Interviewer: The target is a bacterial protein containing a trigger factor C-terminal domain: MLQEIVIKANAEESIKPLVEAAIRNQLKTLQHGITRTKERIAEFEKRAGVSSQEFVESLKAGTIEETLETIDWNMELAALKLLEGQYHSLSEARID

The starting binder is a nanobody: EVQLVESGGGLVQAGGSLRLSCVASGITVSKSILAWYRQPPGNERDWVATIRPAGTSYADSVKGRFTVSRDNAKNTLYLQMNSLEPEDTATYYCWDFGRQIWGQGTLVTVSS

Computed backbone of the complex, before any changes:
């Protein structure tokens, strides 16, 4: 779905390069969050000896009990999905 | 009360076999990610094997020699250890991923 935003400012200097820099900085922040979240997920996978794919399938099927540790793992997976979606959406932005 | 209690350790000659048990209370073995770890004297705990509803996994050093299994009716986890080597000497622990708890351990000594 295409979205358009218009930013207007009364300024002597062009704001386009400032907006472009802000977007680049936010993309860097999102990337750092994605990297850190992936590291936390890898730690869960290593401790459990189970891939996140198998883990999620087992949770949905009810074959693994919910505990504080399994809830925390699932929350990190949800966070990763959110961050990746935000990164993708912002990275498609074009400034004209 | 939630606990894990290991048993079945002892002295065995190289090439021998031993079966360890881990009886669980307050944990449903059939719905849990459970593992065996071992701690050789003076060393850190090393992962040995994991069992979960979808299957099992083993450390390379024990593949083909050790088998993890469970008896859901007895709520018990097992480790069958065959072709034992002196390097297998360690205190063996069972562990529950979901609650991050350990059993007390059972000592296995393999003599040459």
């Amino acid at each position: 779905m295409l979205q358009e935003i218009v930013i207007k400012a009364n300024a002597e200097e062009s704001i386009k390069p400032l907006v472009e820099a802000a977007i680049r900085n936010q993309l860097k922040t999102l990337q750092h969050g994605i990297t850190r979240t992936k590291e936390r997920i890898a730690e869960f996978e290593k401790r459990a000896g189970v891939s996140s794919q198998e883990f999620v399938e087992s949770l949905k099927a009810g074959t693994i009990e919910e505990t504080l540790e399994t809830i925390d793992w699932n929350m990190e997976l949800a966070a990763l999905k959110l961050l990746e979606g935000q990164y993708h959406s912002l990275s498609e932005a074009r400034i004209d | 009360e939630v606990q894990l209690v290991e048993s079945g350790g002892g002295l065995v000659q190289a090439g021998g076999s031993l079966r360890l048990s881990c009886v669980a209370s307050g944990i449903t073995v059939s719905k849990s990610i459970l593992a065996w770890y071992r701690q050789p004297p003076g060393n850190e705990r090393d992962w040995v094997a994991t069992i979960r509803p979808a299957g099992t996994s083993y450390a390379d050093s024990v593949k083909g020699r050790f088998t993890v299994s469970r008896d859901n009716a007895k709520n018990t986890l097992y480790l069958q250890m065959n072709s034992l080597e002196p390097e297998d000497t360690a205190t063996y622990y069972c562990w529950d991923f979901g609650r991050q708890i350990w059993g007390q351990g059972t000592l296995v000594t393999v003599s040459s």

Where do they meet?

Designer: On a target surface of helices and loops, including the Thr63 to Glu65 stretch and a largely nonpolar patch around Phe44, Ala48 and Trp73. All three binder CDR loops take part. Numbering is sequential along each chain, without an antibody scheme. Every structure and binding effect here is computed rather than measured.

Interviewer: What does Ala54→Leu do in the binder's CDR2?

Designer: It is predicted to bind worse. Alanine packs against target Glu54, while leucine only grazes Glu54 and Ser58, although binder Arg52 gains packing on Glu54. A larger greasy group may suit this polar spot poorly. The starting design remains the parent sequence, the best so far.

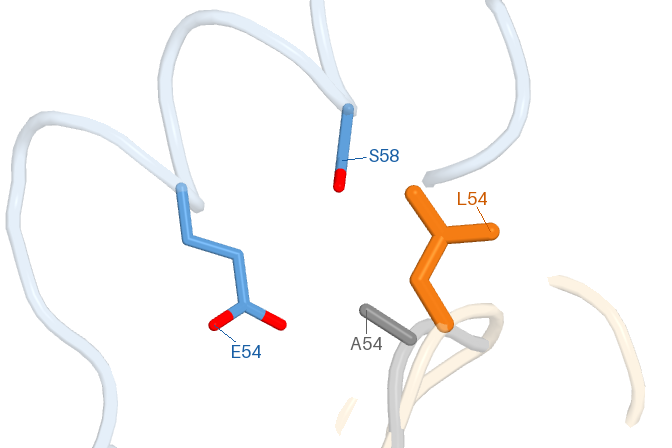
Ala54→Leu near target Glu54 and Ser58, with the old side chain gray, the new one orange and target residues blue. The close-ups each come from a single predicted structure, whose polar contacts are dashed; a bond that most other predictions lack is treated as absent in the text.

Interviewer: And Thr28→Tyr with Lys31→Trp, in CDR1?

Designer: The calculation strongly disfavors the pair, so it is dropped. Thr28 brushes target Glu65, and Lys31 lies along Thr63, Ile64 and Glu65, making a backbone hydrogen bond with Glu65. The variant has no reliable pose, so neither ring can be singled out.

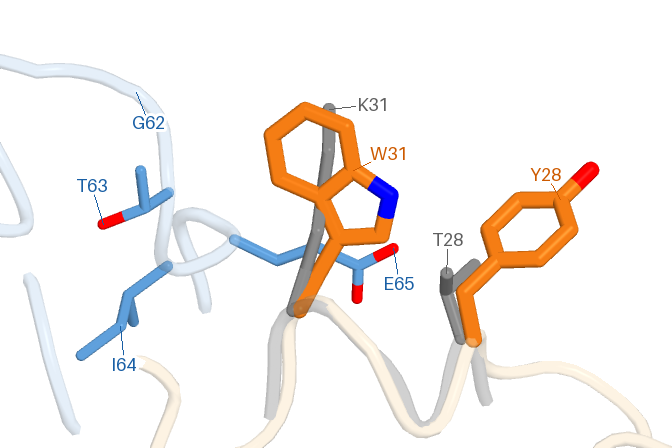
Lys31→Trp and Thr28→Tyr laid onto the parent's pose, beside target Gly62 to Glu65.

Interviewer: What about Thr50→Ser in CDR2?

Designer: Computed binding goes up, and this becomes the parent sequence. Threonine hardly reaches target Ala48, whereas serine hydrogen-bonds to its backbone. Binder Tyr37 and Ser57 gain bonds to the backbones of target Arg47 and Gly49, respectively, and binder Trp47 settles against Gly49. Lys31 and Ile33 give up some packing. Removing a methyl group seems to let the nanobody sit closer to this stretch of backbone.

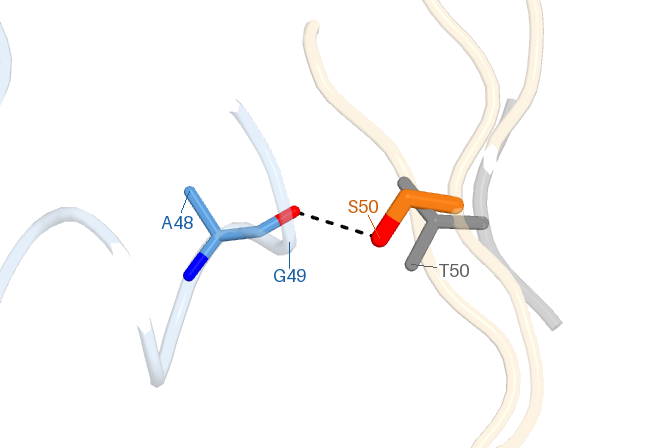
Thr50→Ser beside target Ala48 and Gly49.

Interviewer: How about Ser32→Asn in CDR1 with Gln100→Ile in CDR3?

Designer: Together they are predicted to bind better, and both are kept. Asparagine hydrogen-bonds to target Glu65, which the shorter serine only skims. Isoleucine loses glutamine's hydrogen bond to target Glu69 but still packs there. Either substitution could be responsible.

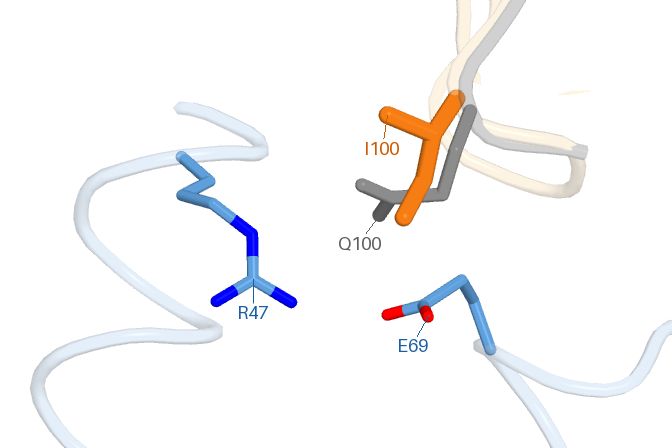
Gln100→Ile with target Arg47 and Glu69.

Interviewer: What happens with Arg52→Trp in CDR2?

Designer: The calculation favors it, making it the new parent sequence. Arginine rests on target Val50 and forms a salt bridge with Glu54. Tryptophan packs against both, and binder Ile33 now reaches Val50 too. Covering the valine with a broad ring plausibly outweighs an exposed charge pair.

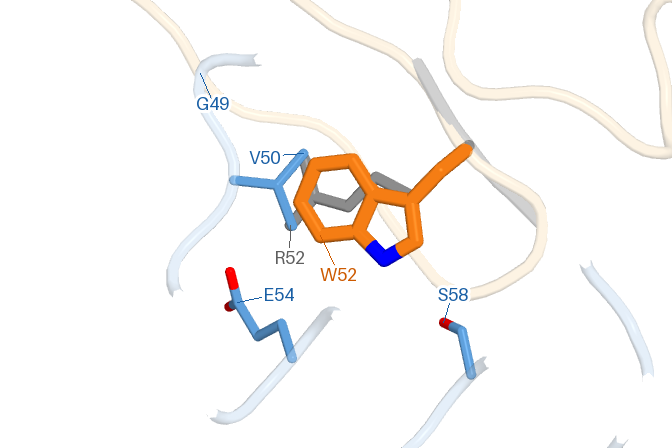
Arg52→Trp among target Gly49, Val50, Glu54 and Ser58.

Interviewer: And Lys31→Arg in CDR1?

Designer: Computed binding is essentially unchanged, so lysine stays. Both make the backbone bond with target Glu65, which needs no particular side chain. Arginine adds a bond to the Gly62 backbone, without evident benefit.

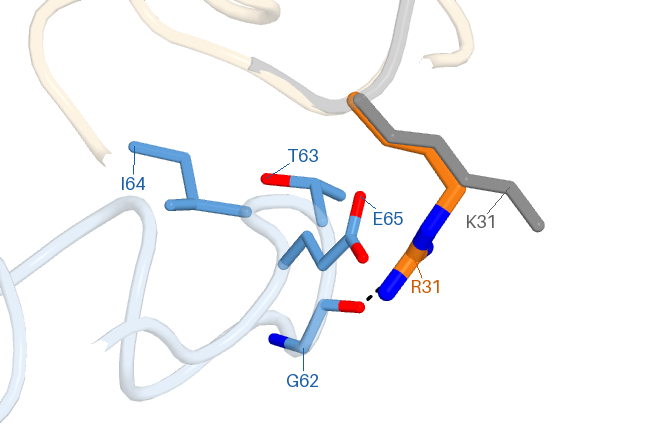
Lys31→Arg alongside target Gly62 to Glu65.

Interviewer: What of Asn32→Glu with Ser50→Ala, in CDR1 and CDR2?

Designer: Computed binding falls sharply, and neither is kept. Glutamate loses the hydrogen bond to target Glu65 and puts like charges near each other. Alanine still touches target Gly49 but has no hydroxyl for the Ala48 backbone. Binder Arg99 also loses its salt bridge with Glu65, and Ile33 shifts from Val50 to Ala48. The substitutions' shares cannot be separated.

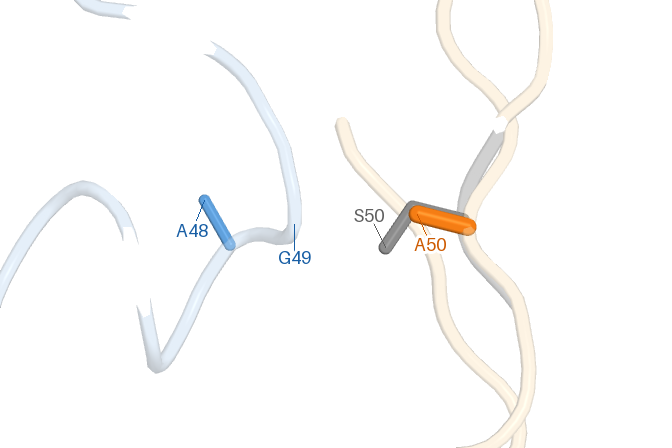
Ser50→Ala next to target Ala48 and Gly49.

Interviewer: Suppose CDR2 takes Trp52→Asn?

Designer: That variant is predicted to bind far worse, so tryptophan stays. Asparagine touches target Val50 but loses Glu54, and binder Ile33 slips off Val50. A small polar group probably cannot replace the ring's nonpolar cover.

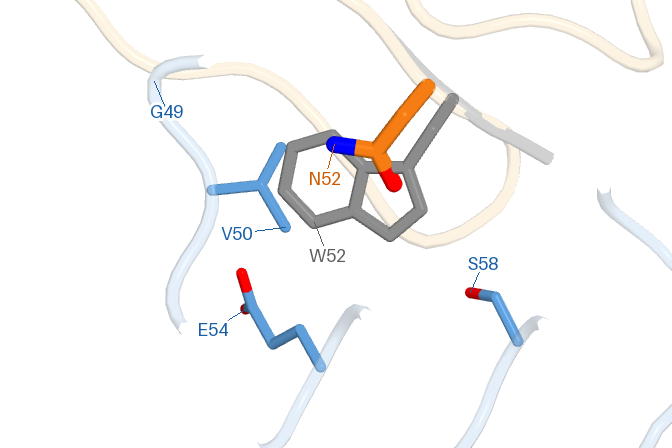
Trp52→Asn with target Gly49, Val50, Glu54 and Ser58.

Interviewer: What about its neighbor, Pro53→His?

Designer: The calculation shows no real preference, and proline remains. Proline rests on target Thr63 and Ile64, histidine on Thr63 alone.

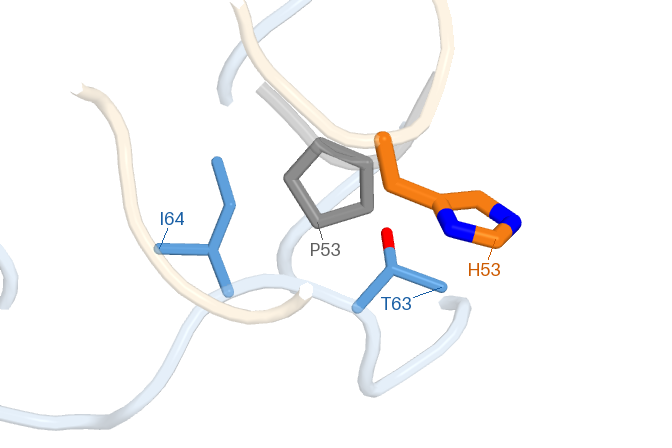
Pro53→His beside target Thr63 and Ile64.

Interviewer: And Pro53→Asn?

Designer: Predicted binding again holds level, leaving the parent sequence as it is. Asparagine also keeps only target Thr63, suggesting that proline's contact with Ile64 is dispensable.

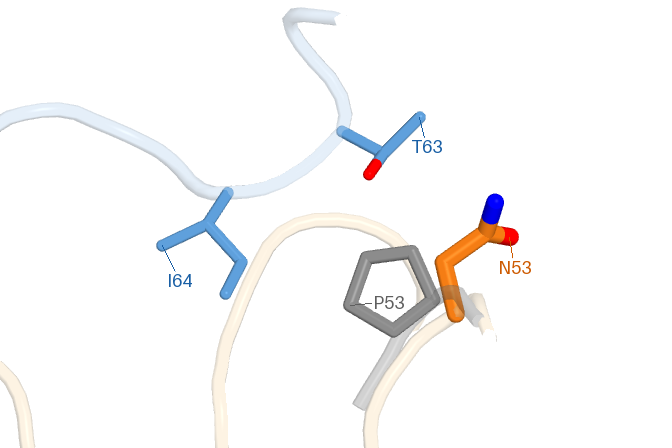
Pro53→Asn beside target Thr63 and Ile64.

Interviewer: How does Ser50→Tyr fare in CDR2?

Designer: It is heavily disfavored by the calculation, and serine stays. Tyrosine trades the Ala48 bond for one to the target's Arg47 backbone, and packs along Arg47 to Gly49. Binder Ile33 and Phe97 gain contacts too. But Tyr37 loses its backbone bond, Trp47 leaves Gly49, and Trp52 leaves Glu54. The ring seems to make its own contacts by displacing its neighbors.

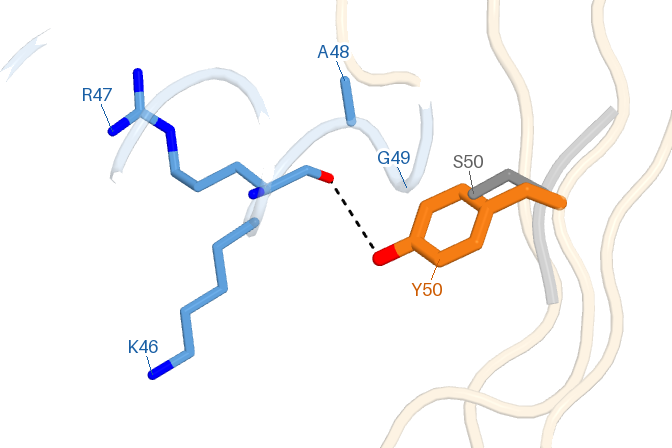
Ser50→Tyr along target Lys46 to Gly49.

Interviewer: Take Ile33→Val in CDR1 with Arg99→Leu in CDR3.

Designer: Computed binding goes down, and both are discarded. Isoleucine packs on target Val50 and Ile64, which the shorter valine scarcely reaches. Leucine contacts target Thr67 but cannot make arginine's salt bridge with Glu65. Either loss could matter, and new packing of binder Lys31 on Glu65 apparently fails to compensate.

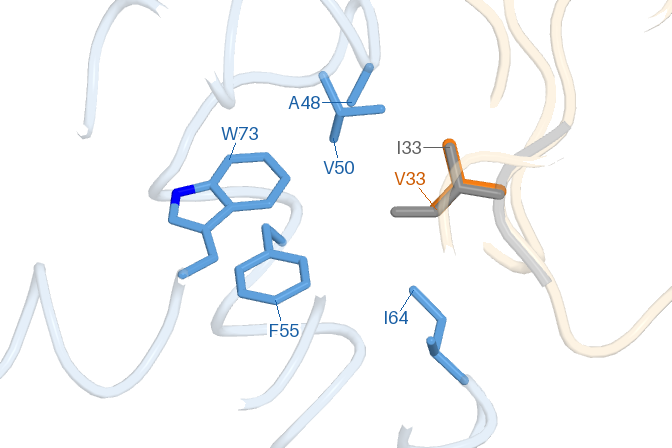
Ile33→Val among target Ala48, Val50, Phe55, Ile64 and Trp73.

Interviewer: And Ser50→Gly in CDR2 with Gly98→Ser in CDR3?

Designer: The pair is predicted to bind much worse and is not adopted. Glycine at 50 loses the Ala48 bond and the Gly49 packing on the target. Ser98 hydrogen-bonds to and packs against target Thr67, where Gly98 bonds through its backbone. Binder Ile33 moves from Val50 to Ala48 and Phe55. The missing hydroxyl at 50 is a plausible cause, though Ser98 may contribute.

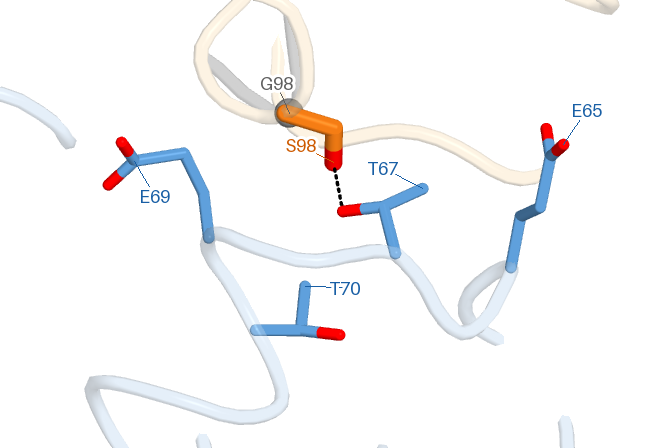
Gly98→Ser near target Glu65, Thr67, Glu69 and Thr70.

Interviewer: What does Ser50→Ile do on its own?

Designer: Computed binding drops steeply, so serine is retained. No dependable pose emerges to show new contacts. Isoleucine is branched and cannot make serine's side-chain bond to target Ala48, so crowding and lost bonding are both possible.

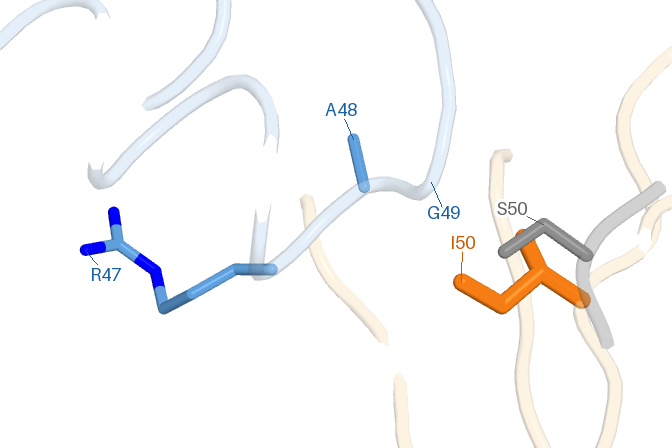
Ser50→Ile near target Arg47, Ala48 and Gly49.

Interviewer: What about Phe97→Tyr in CDR3?

Designer: The calculation disfavors it, and phenylalanine stays. Phe97 nestles among target Phe44, Ala48, Glu69, Thr70 and Trp73, and tyrosine loses Phe44 and Thr70. The added hydroxyl probably keeps the ring from seating in this largely nonpolar pocket.

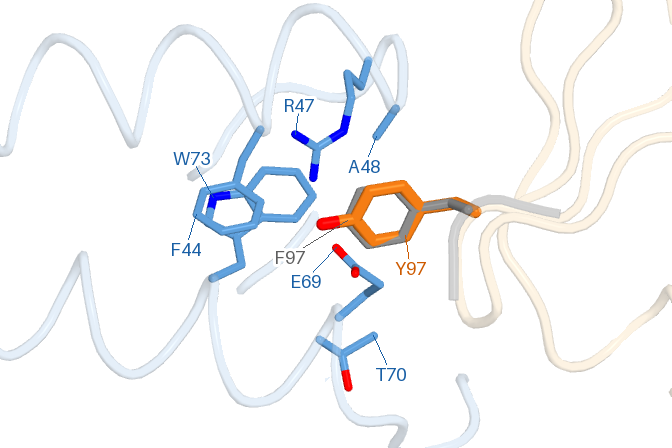
Phe97→Tyr among target Phe44, Arg47, Ala48, Glu69, Thr70 and Trp73.

Interviewer: And Ile100→Leu in the same loop?

Designer: It makes no appreciable difference to computed binding, so isoleucine remains. Both isomers lie against target Glu69, and the branching seems unimportant.

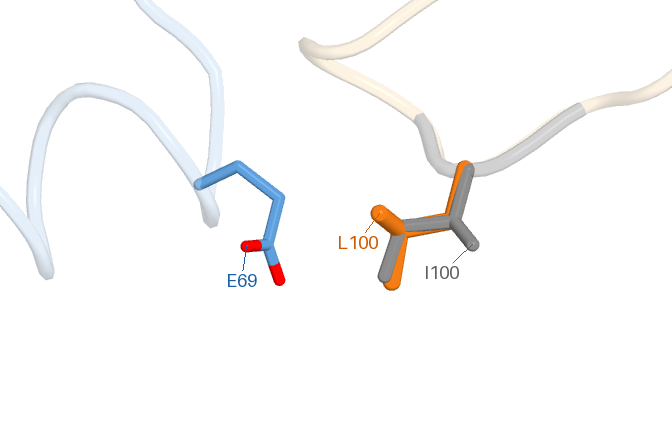
Ile100→Leu against target Glu69.

Interviewer: How about Ser30→Arg in CDR1?

Designer: It is predicted to bind about equally, and the parent sequence stands. Either residue has only glancing contact with target Thr63, and the new charge finds no partner.

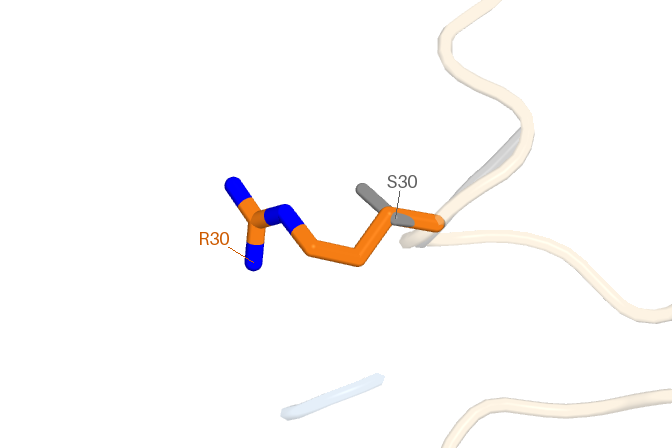
Ser30→Arg, with no target residue close enough to be drawn.

Interviewer: And Ser30→Thr with Pro53→Glu, in CDR1 and CDR2?

Designer: This variant is predicted to bind worse and is set aside. Thr30 remains marginal to target Thr63. Glu53 keeps Thr63 and loses Ile64, as the tolerated histidine and asparagine do. Binder Ile33 gains Ala48, but Asn32 loses its Glu65 bond and Ser50 its Gly49 packing. Negative charge near an acidic surface may be the trouble, though it is not tested alone.

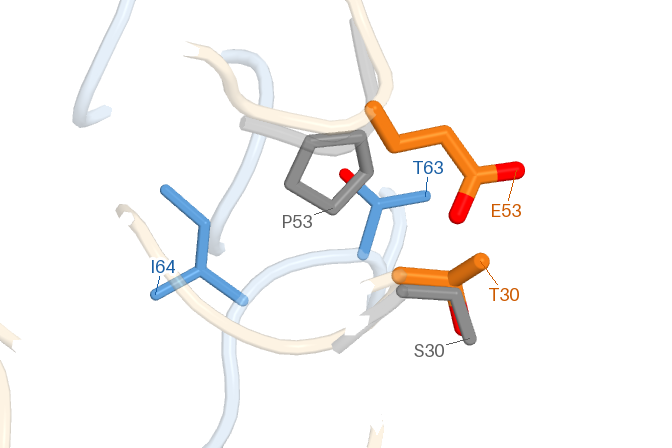
Pro53→Glu and Ser30→Thr with target Thr63 and Ile64.

Interviewer: What about Ser50→Thr with Trp52→Asn in CDR2?

Designer: The calculation strongly disfavors them, and neither is carried forward. Threonine keeps the bond to target Ala48 and packs on Ala48 and Gly49. Asparagine merely brushes target Val50 and Ser58, and binder Ile33 loses Val50. Trp52→Asn alone causes a large predicted loss, so it could account for this one.

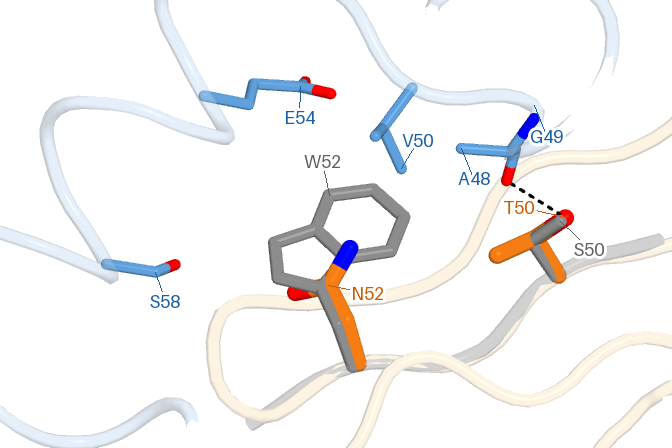
Ser50→Thr and Trp52→Asn with target Ala48, Gly49, Val50, Glu54 and Ser58.

Interviewer: Which design is best overall?

Designer: The one carrying Ser32→Asn, Thr50→Ser, Arg52→Trp and Gln100→Ile. It is predicted to bind far better than the start, with a confidently modelled interface.

Its sequence is: EVQLVESGGGLVQAGGSLRLSCVASGITVSKNILAWYRQPPGNERDWVASIWPAGTSYADSVKGRFTVSRDNAKNTLYLQMNSLEPEDTATYYCWDFGRIIWGQGTLVTVSS

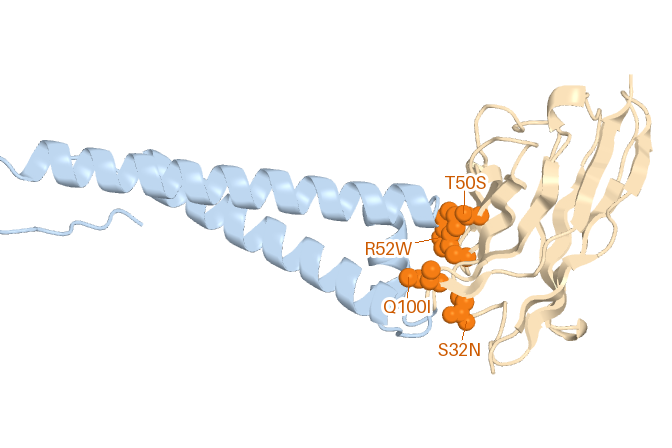
The whole final complex, with the target pale blue, the binder pale orange and side chains that differ from the start as orange spheres.

Interviewer: So what does this target want from a binder?

Designer: The predictions favor a small hydroxyl side chain, serine, at binder position 50, letting it, Tyr37 and Ser57 bond to the target's backbone from Arg47 to Gly49. They favor a broad ring at 52 over target Val50, and phenylalanine at 97 in the pocket by Phe44 and Trp73. The preferred design also has Ile33 against target Val50 and Ile64, and Asn32 and Arg99 engaging Glu65, though these are only changed in pairs. Positions 30, 31, 53 and 100 tolerate some variation. The calculations argue against bulk at 50, a small polar residue at 52, leucine at 54 and tyrosine at 97. Less certainly, they discourage losing the hydroxyl at 50, acidic residues at 32 or 53, and large rings at 28 and 31 together.